# Nanobody swaps against a type VI secretion protein

The target is a type VI secretion protein from Alcaligenaceae.

Target sequence: MKQPVRISFVFLFAALAACTSAPSPQAADALQQVRDEYAASQFGAVARTVATSDALATAPTPMRVEALKLQAFSYCVIGYRQLCEDSFARILQLQPSFELAPNETGHPQWGPAFRSAKAAQVH

Starting nanobody, numbered sequentially along the chain: DVQLVESGGGVVQPGGSLRLSCVASGYGLSRFVLGWYRQAPGKEREKVAHIFFGDDIDYADSAKGRFTISRDESKNTVYLQMNSLRPEDTAAYYCRAAELTALEGYWGQGTLVTVSS

Predicted complex (target, then binder):
Amino acid sequence: MKQPVRISFVFLFAALAACTSAPSPQAADALQQVRDEYAASQFGAVARTVATSDALATAPTPMRVEALKLQAFSYCVIGYRQLCEDSFARILQLQPSFELAPNETGHPQWGPAFRSAKAAQVH
Amino acid sequence: DVQLVESGGGVVQPGGSLRLSCVASGYGLSRFVLGWYRQAPGKEREKVAHIFFGDDIDYADSAKGRFTISRDESKNTVYLQMNSLRPEDTAAYYCRAAELTALEGYWGQGTLVTVSS
Repeated sequence: MKQPVRISFVFLFAALAACTSAPSPQAADALQQVRDEYAASQFGAVARTVATSDALATAPTPMRVEALKLQAFSYCVIGYRQLCEDSFARILQLQPSFELAPNETGHPQWGPAFRSAKAAQVH
Repeated sequence: DVQLVESGGGVVQPGGSLRLSCVASGYGLSRFVLGWYRQAPGKEREKVAHIFFGDDIDYADSAKGRFTISRDESKNTVYLQMNSLRPEDTAAYYCRAAELTALEGYWGQGTLVTVSS
């Protein structure tokens, strides 16, 4: 039997396998540091840690999206609205279907910033 | 793209001083966390210093009290003043610009610092 079409499905399957890769210990530690800094309201530290972490830069997409979200929240809280919007725009480049959680969408600072980034999104 | 070009490396005696410069092109410095890293032979690259907007500075323990990071926006340049140099400071020194809103950064080619008697 001829199987020329199934080669394209193998290509798709390899992409799915990449999404299940275990993160490096360094990436897990860096994301935990970001979470801890955010919980401590150390918003400048959050932004710096995310911007300078090589381990997060090569982490699986879900981890990169979480780090960028906490960075965006931090920028908005400390009054850097354009950087907040830019961080959301980066998230939407990585994951176009990204949405804020229901308990996040109503925030007076990052709610509007996310909507602006979403509205500027190109398809 | 941002290009970073380091200069000011060389050979110096223990206790001496060097000033490293890193000139950026392509984009202005205000959109980055700027920093210096170093890599000694056989070792992993390590942070020396970062400078964040609002002049928030973070030094590695090994650099505190001896090294000073600074920037000049009008010249698109970041500096590392290194005083009281020791043989263990011998390394290739790299400038880095990390984007404030991304998980991406740019590296210079490196400049060699050798501290020997």

All structures and binding effects here are predicted by computation, not measured in a laboratory.

## Phe52→Asp

What does Phe52→Asp do in the nanobody's CDR2? Predicted binding is reduced. Phe52 rests against the target's Ala47 and Arg48, whereas the aspartate variant has no reliable pose. A nonpolar surface probably serves better here than a negative charge, even beside an arginine.

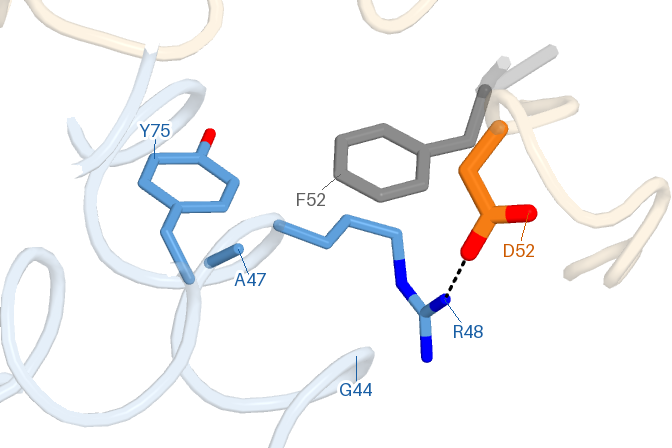
Phe52→Asp near Ala47 and Arg48, with the old side chain gray, the new one orange and target residues blue. Throughout, dashed lines are the polar contacts of just the one model drawn; some don't hold up in repeat predictions, and the text doesn't count them.

## Gly105→Ser

How does Gly105→Ser in CDR3 fare? The modelled interaction gets much stronger, and this becomes the working design. Neither residue holds a steady target contact, while the binder's Leu103 leaves the target's Ala57, Arg64 and Leu68 and meets Arg90. These contacts do not explain the gain, though serine may restrict the loop's flexibility.

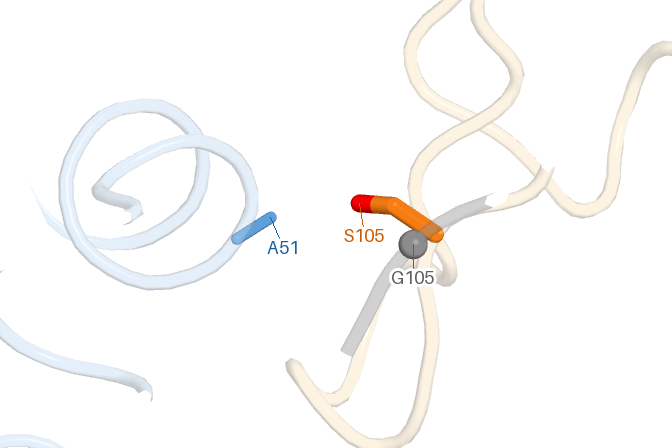
Gly105→Ser with the target's Ala51.

## Arg96→Leu

What follows from Arg96→Leu in CDR3? The swap is predicted to weaken binding sharply. Arg96 lies against the target's Thr52, hydrogen-bonds to its backbone and forms a salt bridge with Asp54. Leucine's side chain can supply neither polar interaction, and the variant's pose is uncertain.

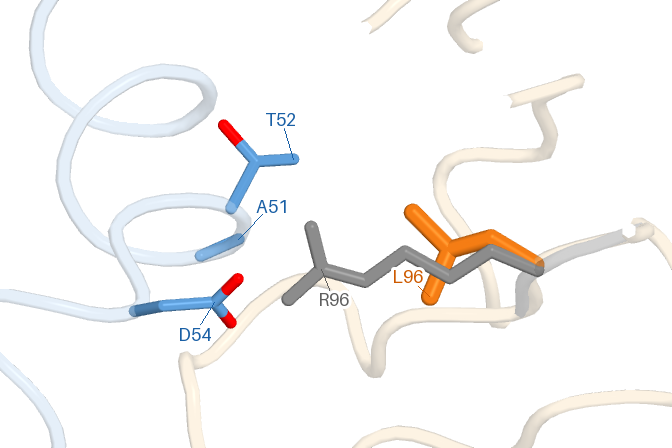
Arg96→Leu, laid onto the earlier design's pose, near the target's Thr52 and Asp54.

## Gly54→Glu and Leu103→Phe

What happens when Gly54→Glu in CDR2 joins Leu103→Phe in CDR3? Predicted binding is improved, and both swaps enter the working design. Binder position 54 makes no steady contact before or after. Where Leu103 touches the target's Arg90, Phe103 settles among Val50, Leu56, Ala57, Arg64 and Leu68, a largely nonpolar patch suited to an aromatic ring. That could explain the gain, but this round isolates neither swap.

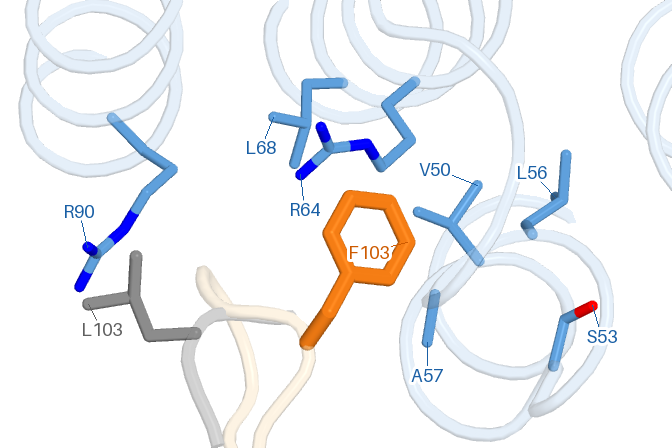
Leu103→Phe among the target's Val50, Leu56, Ala57, Arg64, Leu68 and Arg90.

## Arg96→Tyr

And Arg96→Tyr, which puts a polar ring in CDR3? The modelled interaction gets far weaker. Tyrosine keeps both the packing and the backbone hydrogen bond at the target's Thr52, but loses the salt bridge to Asp54. Since leucine also lacks a positive charge, that pairing is probably what makes arginine valuable.

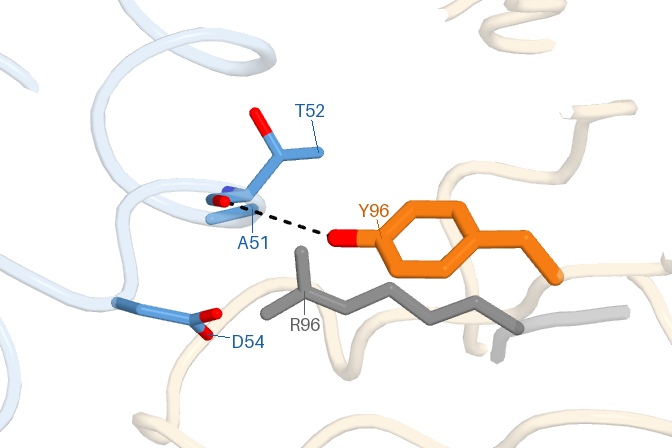
Arg96→Tyr beside the target's Thr52 and Asp54.

## Val33→Trp and Asp56→Gln

How do Val33→Trp in CDR1 and Asp56→Gln in CDR2 do together? They are predicted to weaken binding. Compared with valine, Trp33 gives up the target's Thr52, reaches Ala47 and hydrogen-bonds to Tyr75. Gln56 loses aspartate's salt bridge to Arg48 and only grazes Gly44. The binder's Phe52 also loses Gly44, Ala47 and Arg48, perhaps crowded by tryptophan, although either swap could be responsible.

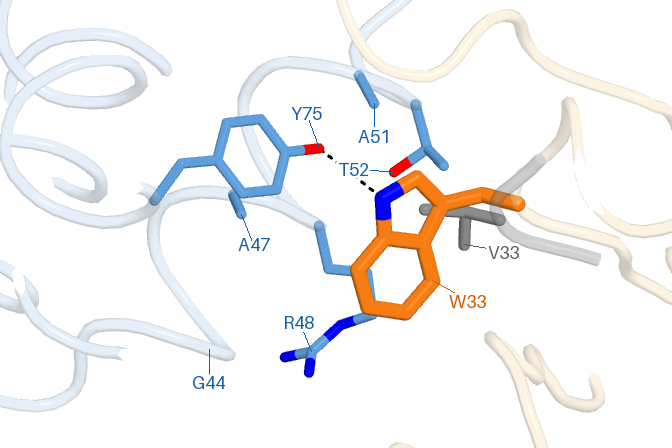
Val33→Trp near the target's Ala47, Arg48, Ala51, Thr52 and Tyr75.

## Phe52→Tyr and Ile57→Leu

What comes of pairing Phe52→Tyr with Ile57→Leu in CDR2? Predicted binding is reduced. Tyr52 retains the target's Ala47, Arg48 and Tyr75 but loses Gly44, and binder position 57 has no lasting contact in either form. The added hydroxyl may fit poorly, though this round alone cannot separate the swaps.

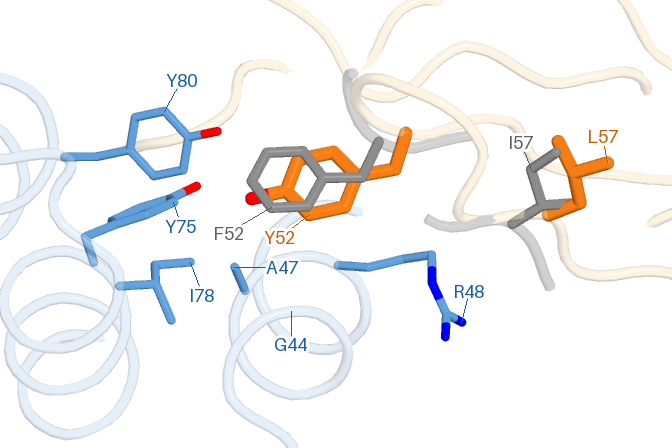
Phe52→Tyr and Ile57→Leu with the target's Gly44, Ala47, Arg48 and Tyr75.

## Thr101→Val

Does Thr101→Val in CDR3 make a difference? Predicted binding is essentially unchanged, so the working design keeps threonine. The similarly shaped valine still touches the target's Leu83 and Asp86, losing only Ser87. Threonine's hydroxyl appears dispensable.

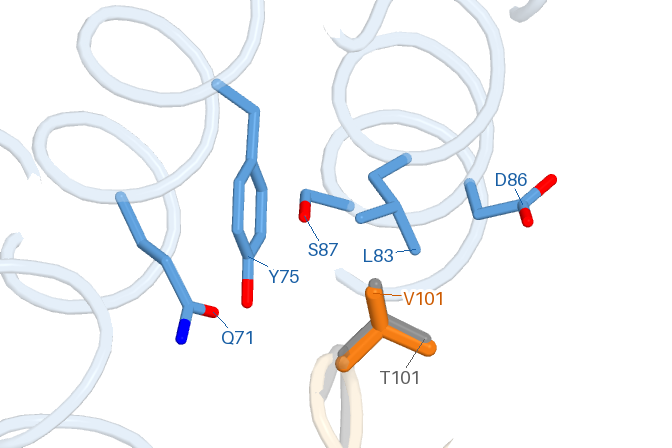
Thr101→Val beside the target's Leu83, Asp86 and Ser87.

## Asp56→Lys

What does reversing a CDR2 charge with Asp56→Lys do? The modelled interaction stays about as strong, and the swap is not kept. Aspartate touches the target's Gly44 and pairs with Arg48, while lysine has no steady partner. This salt bridge therefore seems much less important than the one made by the binder's Arg96.

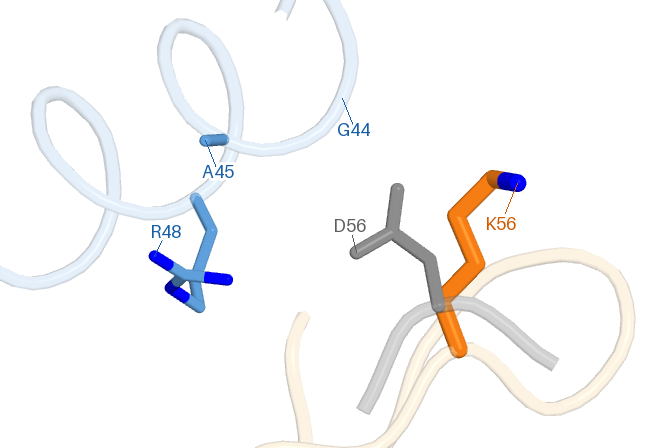
Asp56→Lys near the target's Gly44 and Arg48.

## Phe52→Tyr

How does Phe52→Tyr behave alone? It is predicted to weaken binding. Of phenylalanine's partners on the target, Gly44, Ala47, Arg48 and Tyr75, only Arg48 remains. The hydroxyl thus carries a cost without Ile57→Leu, perhaps because of its polarity or added length.

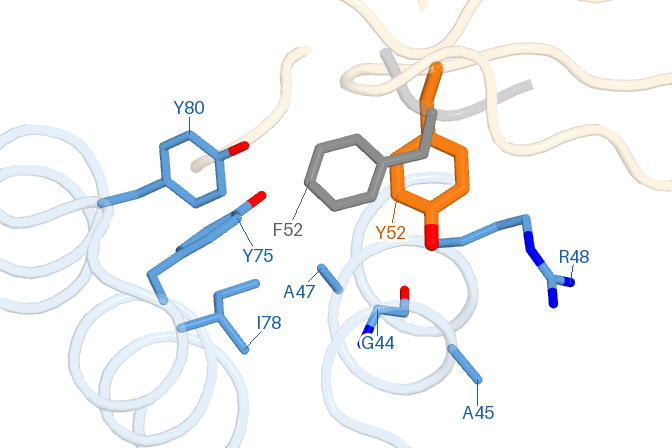
Phe52→Tyr with the target's Gly44, Ala47, Arg48 and Tyr75.

## Glu99→Gly and Thr101→His

What about Glu99→Gly with Thr101→His, both in CDR3? Predicted binding is greatly reduced. Glu99, salt-bridged to the target's Arg90 at the start, now merely brushes Ala51, as does glycine. His101 keeps Asp86 but loses Leu83 and Ser87, and the binder's Phe53 also parts from Leu83. Histidine may be too bulky, or glycine may loosen the loop; the round cannot tell us which.

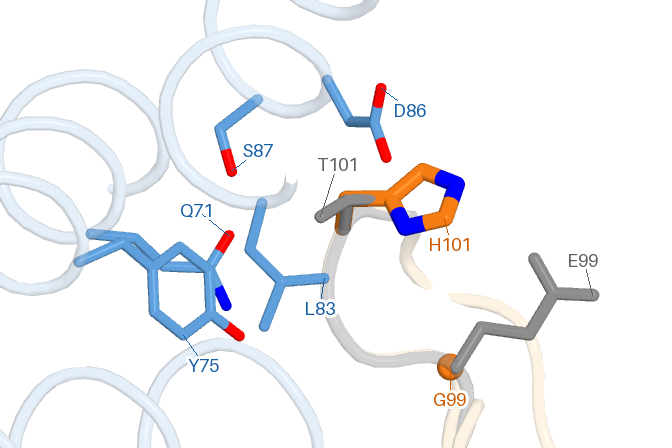
Thr101→His and Glu99→Gly with the target's Leu83, Asp86 and Ser87.

## Asp58→Asn and Leu100→Met

Where do Asp58→Asn in CDR2 and Leu100→Met in CDR3 lead? Predicted binding is about the same, and neither is carried forward. Asn58 leans on the target's Arg48 as aspartate does. Met100 preserves leucine's contact with Leu83 and its backbone hydrogen bonds to Gln71 and Tyr75, which need no particular side chain.

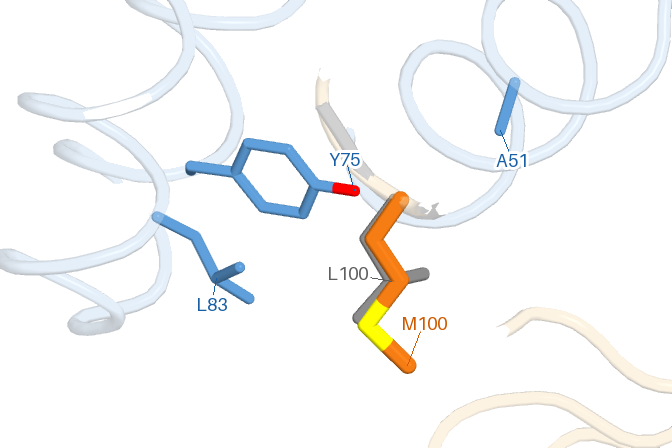
Leu100→Met near the target's Tyr75 and Leu83.

## Asp58→Ser

What if Asp58→Ser shortens that CDR2 side chain? The modelled interaction holds roughly steady, and aspartate stays. Serine has only a glancing contact with the target's Arg48, where aspartate rests against it. Together with the asparagine result, this suggests that the position needs no charge.

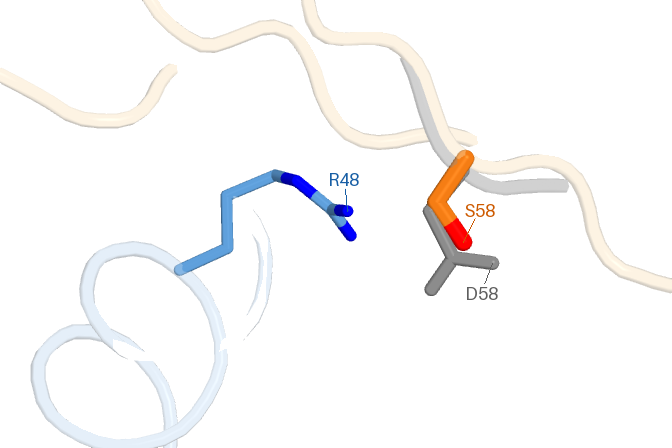
Asp58→Ser beside the target's Arg48.

## Asp56→Ile

How does the branched, nonpolar side chain of Asp56→Ile fare in CDR2? The modelled interaction gets weaker. Isoleucine forms no salt bridge and only skims the target's Gly44 and Arg48, while the binder's Phe52 loses Arg48. Lysine gives up the bridge without a clear penalty, so isoleucine's shape or greasiness is the likelier cause.

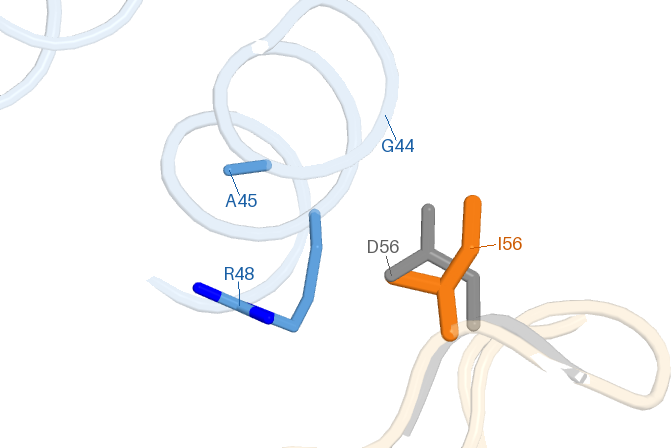
Asp56→Ile near the target's Gly44 and Arg48.

## Phe52→Ile

What does Phe52→Ile bring to CDR2? It is predicted to strengthen binding and joins the working design. Ile52 keeps the target's Ala47 and Arg48 while releasing Gly44 and Tyr75, and the binder's neighboring Phe53 gains Tyr75 and Ile78. A smaller, still nonpolar side chain plausibly leaves room for that ring to settle.

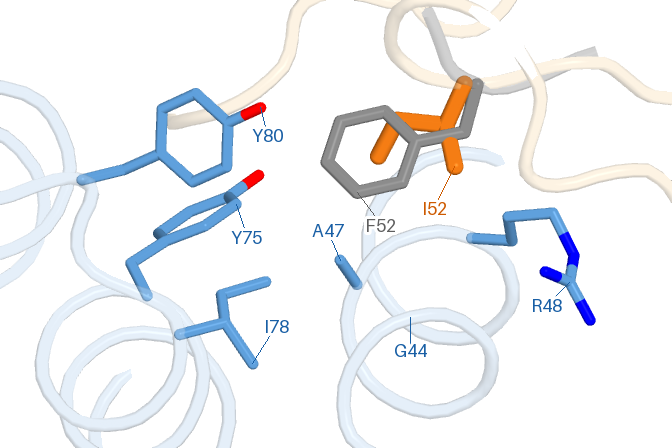
Phe52→Ile with the target's Gly44, Ala47, Arg48, Tyr75 and Ile78.

## Ile52→Ser

And Ile52→Ser at the same position? Predicted binding is reduced. Serine loses the target's Ala47 and Arg48, and a new hydrogen bond from the binder's Glu54 to the target's Tyr80 does not make up the difference. As with aspartate and tyrosine, a polar group appears to suit this spot poorly.

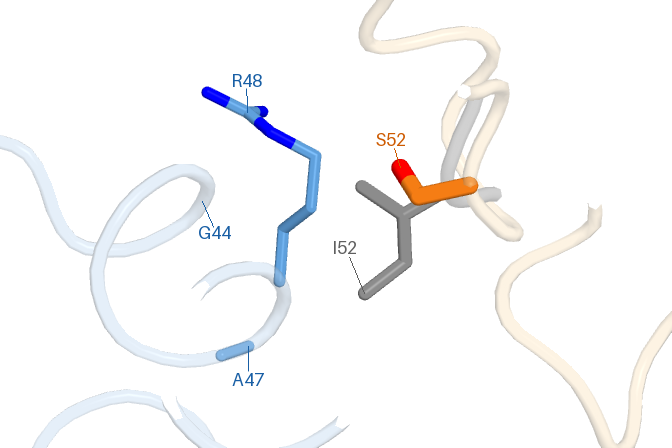
Ile52→Ser near the target's Ala47 and Arg48.

## Phe53→Gly

What is the effect of Phe53→Gly in CDR2? The swap is predicted to weaken binding. Phe53 nestles against the target's Tyr75, Ile78, Tyr80 and Leu83, whereas glycine holds none of them, and the binder's Ile52 also loses Ala47. Leaving this aromatic and aliphatic patch uncovered probably accounts for the decline.

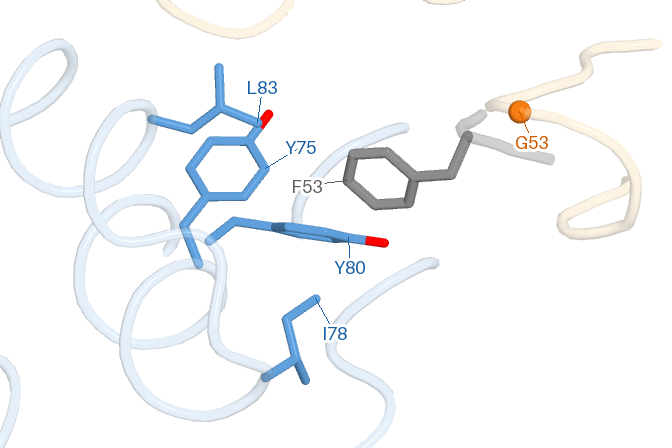
Phe53→Gly with the target's Tyr75, Ile78, Tyr80 and Leu83.

## The best design

The best design overall carries Phe52→Ile, Gly54→Glu, Leu103→Phe and Gly105→Ser. Its predicted binding is greatly improved over the start, and its interface is modelled with confidence.

Final sequence: DVQLVESGGGVVQPGGSLRLSCVASGYGLSRFVLGWYRQAPGKEREKVAHIIFEDDIDYADSAKGRFTISRDESKNTVYLQMNSLRPEDTAAYYCRAAELTAFESYWGQGTLVTVSS

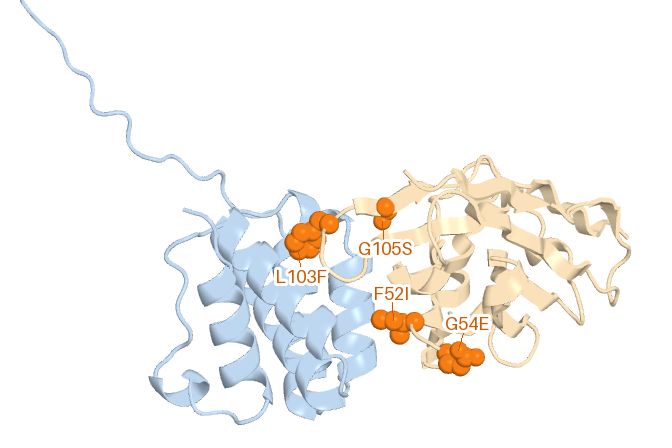
The whole final complex, with the target pale blue, the binder pale orange and side chains that differ from the start as orange spheres.

## What this target wants

The predictions favor arginine at binder position 96, pairing with the target's Asp54 and hydrogen-bonding to the backbone of Thr52. Around it they favor nonpolar packing: Ile52 against the target's Ala47 and Arg48, and Phe53 against Tyr75, Ile78, Tyr80 and Leu83. Phe103 covers the target's Val50, Leu56, Ala57, Arg64 and Leu68, although its predicted benefit is seen only together with Glu54. Serine is strongly preferred to glycine at binder position 105 despite having no steady contact.

The binder's Leu100 anchors its backbone to the target's Gln71 and Tyr75, with methionine tolerated alongside Asn58. Position 101 accepts compact threonine or valine, and neither 56 nor 58 seems to need a negative charge.

The predictions argue against uncharged replacements for Arg96, polar groups at binder position 52, removing the Phe53 ring and placing isoleucine at 56. Trp33 with Gln56 and Gly99 with His101 are also disfavored, though only as pairs.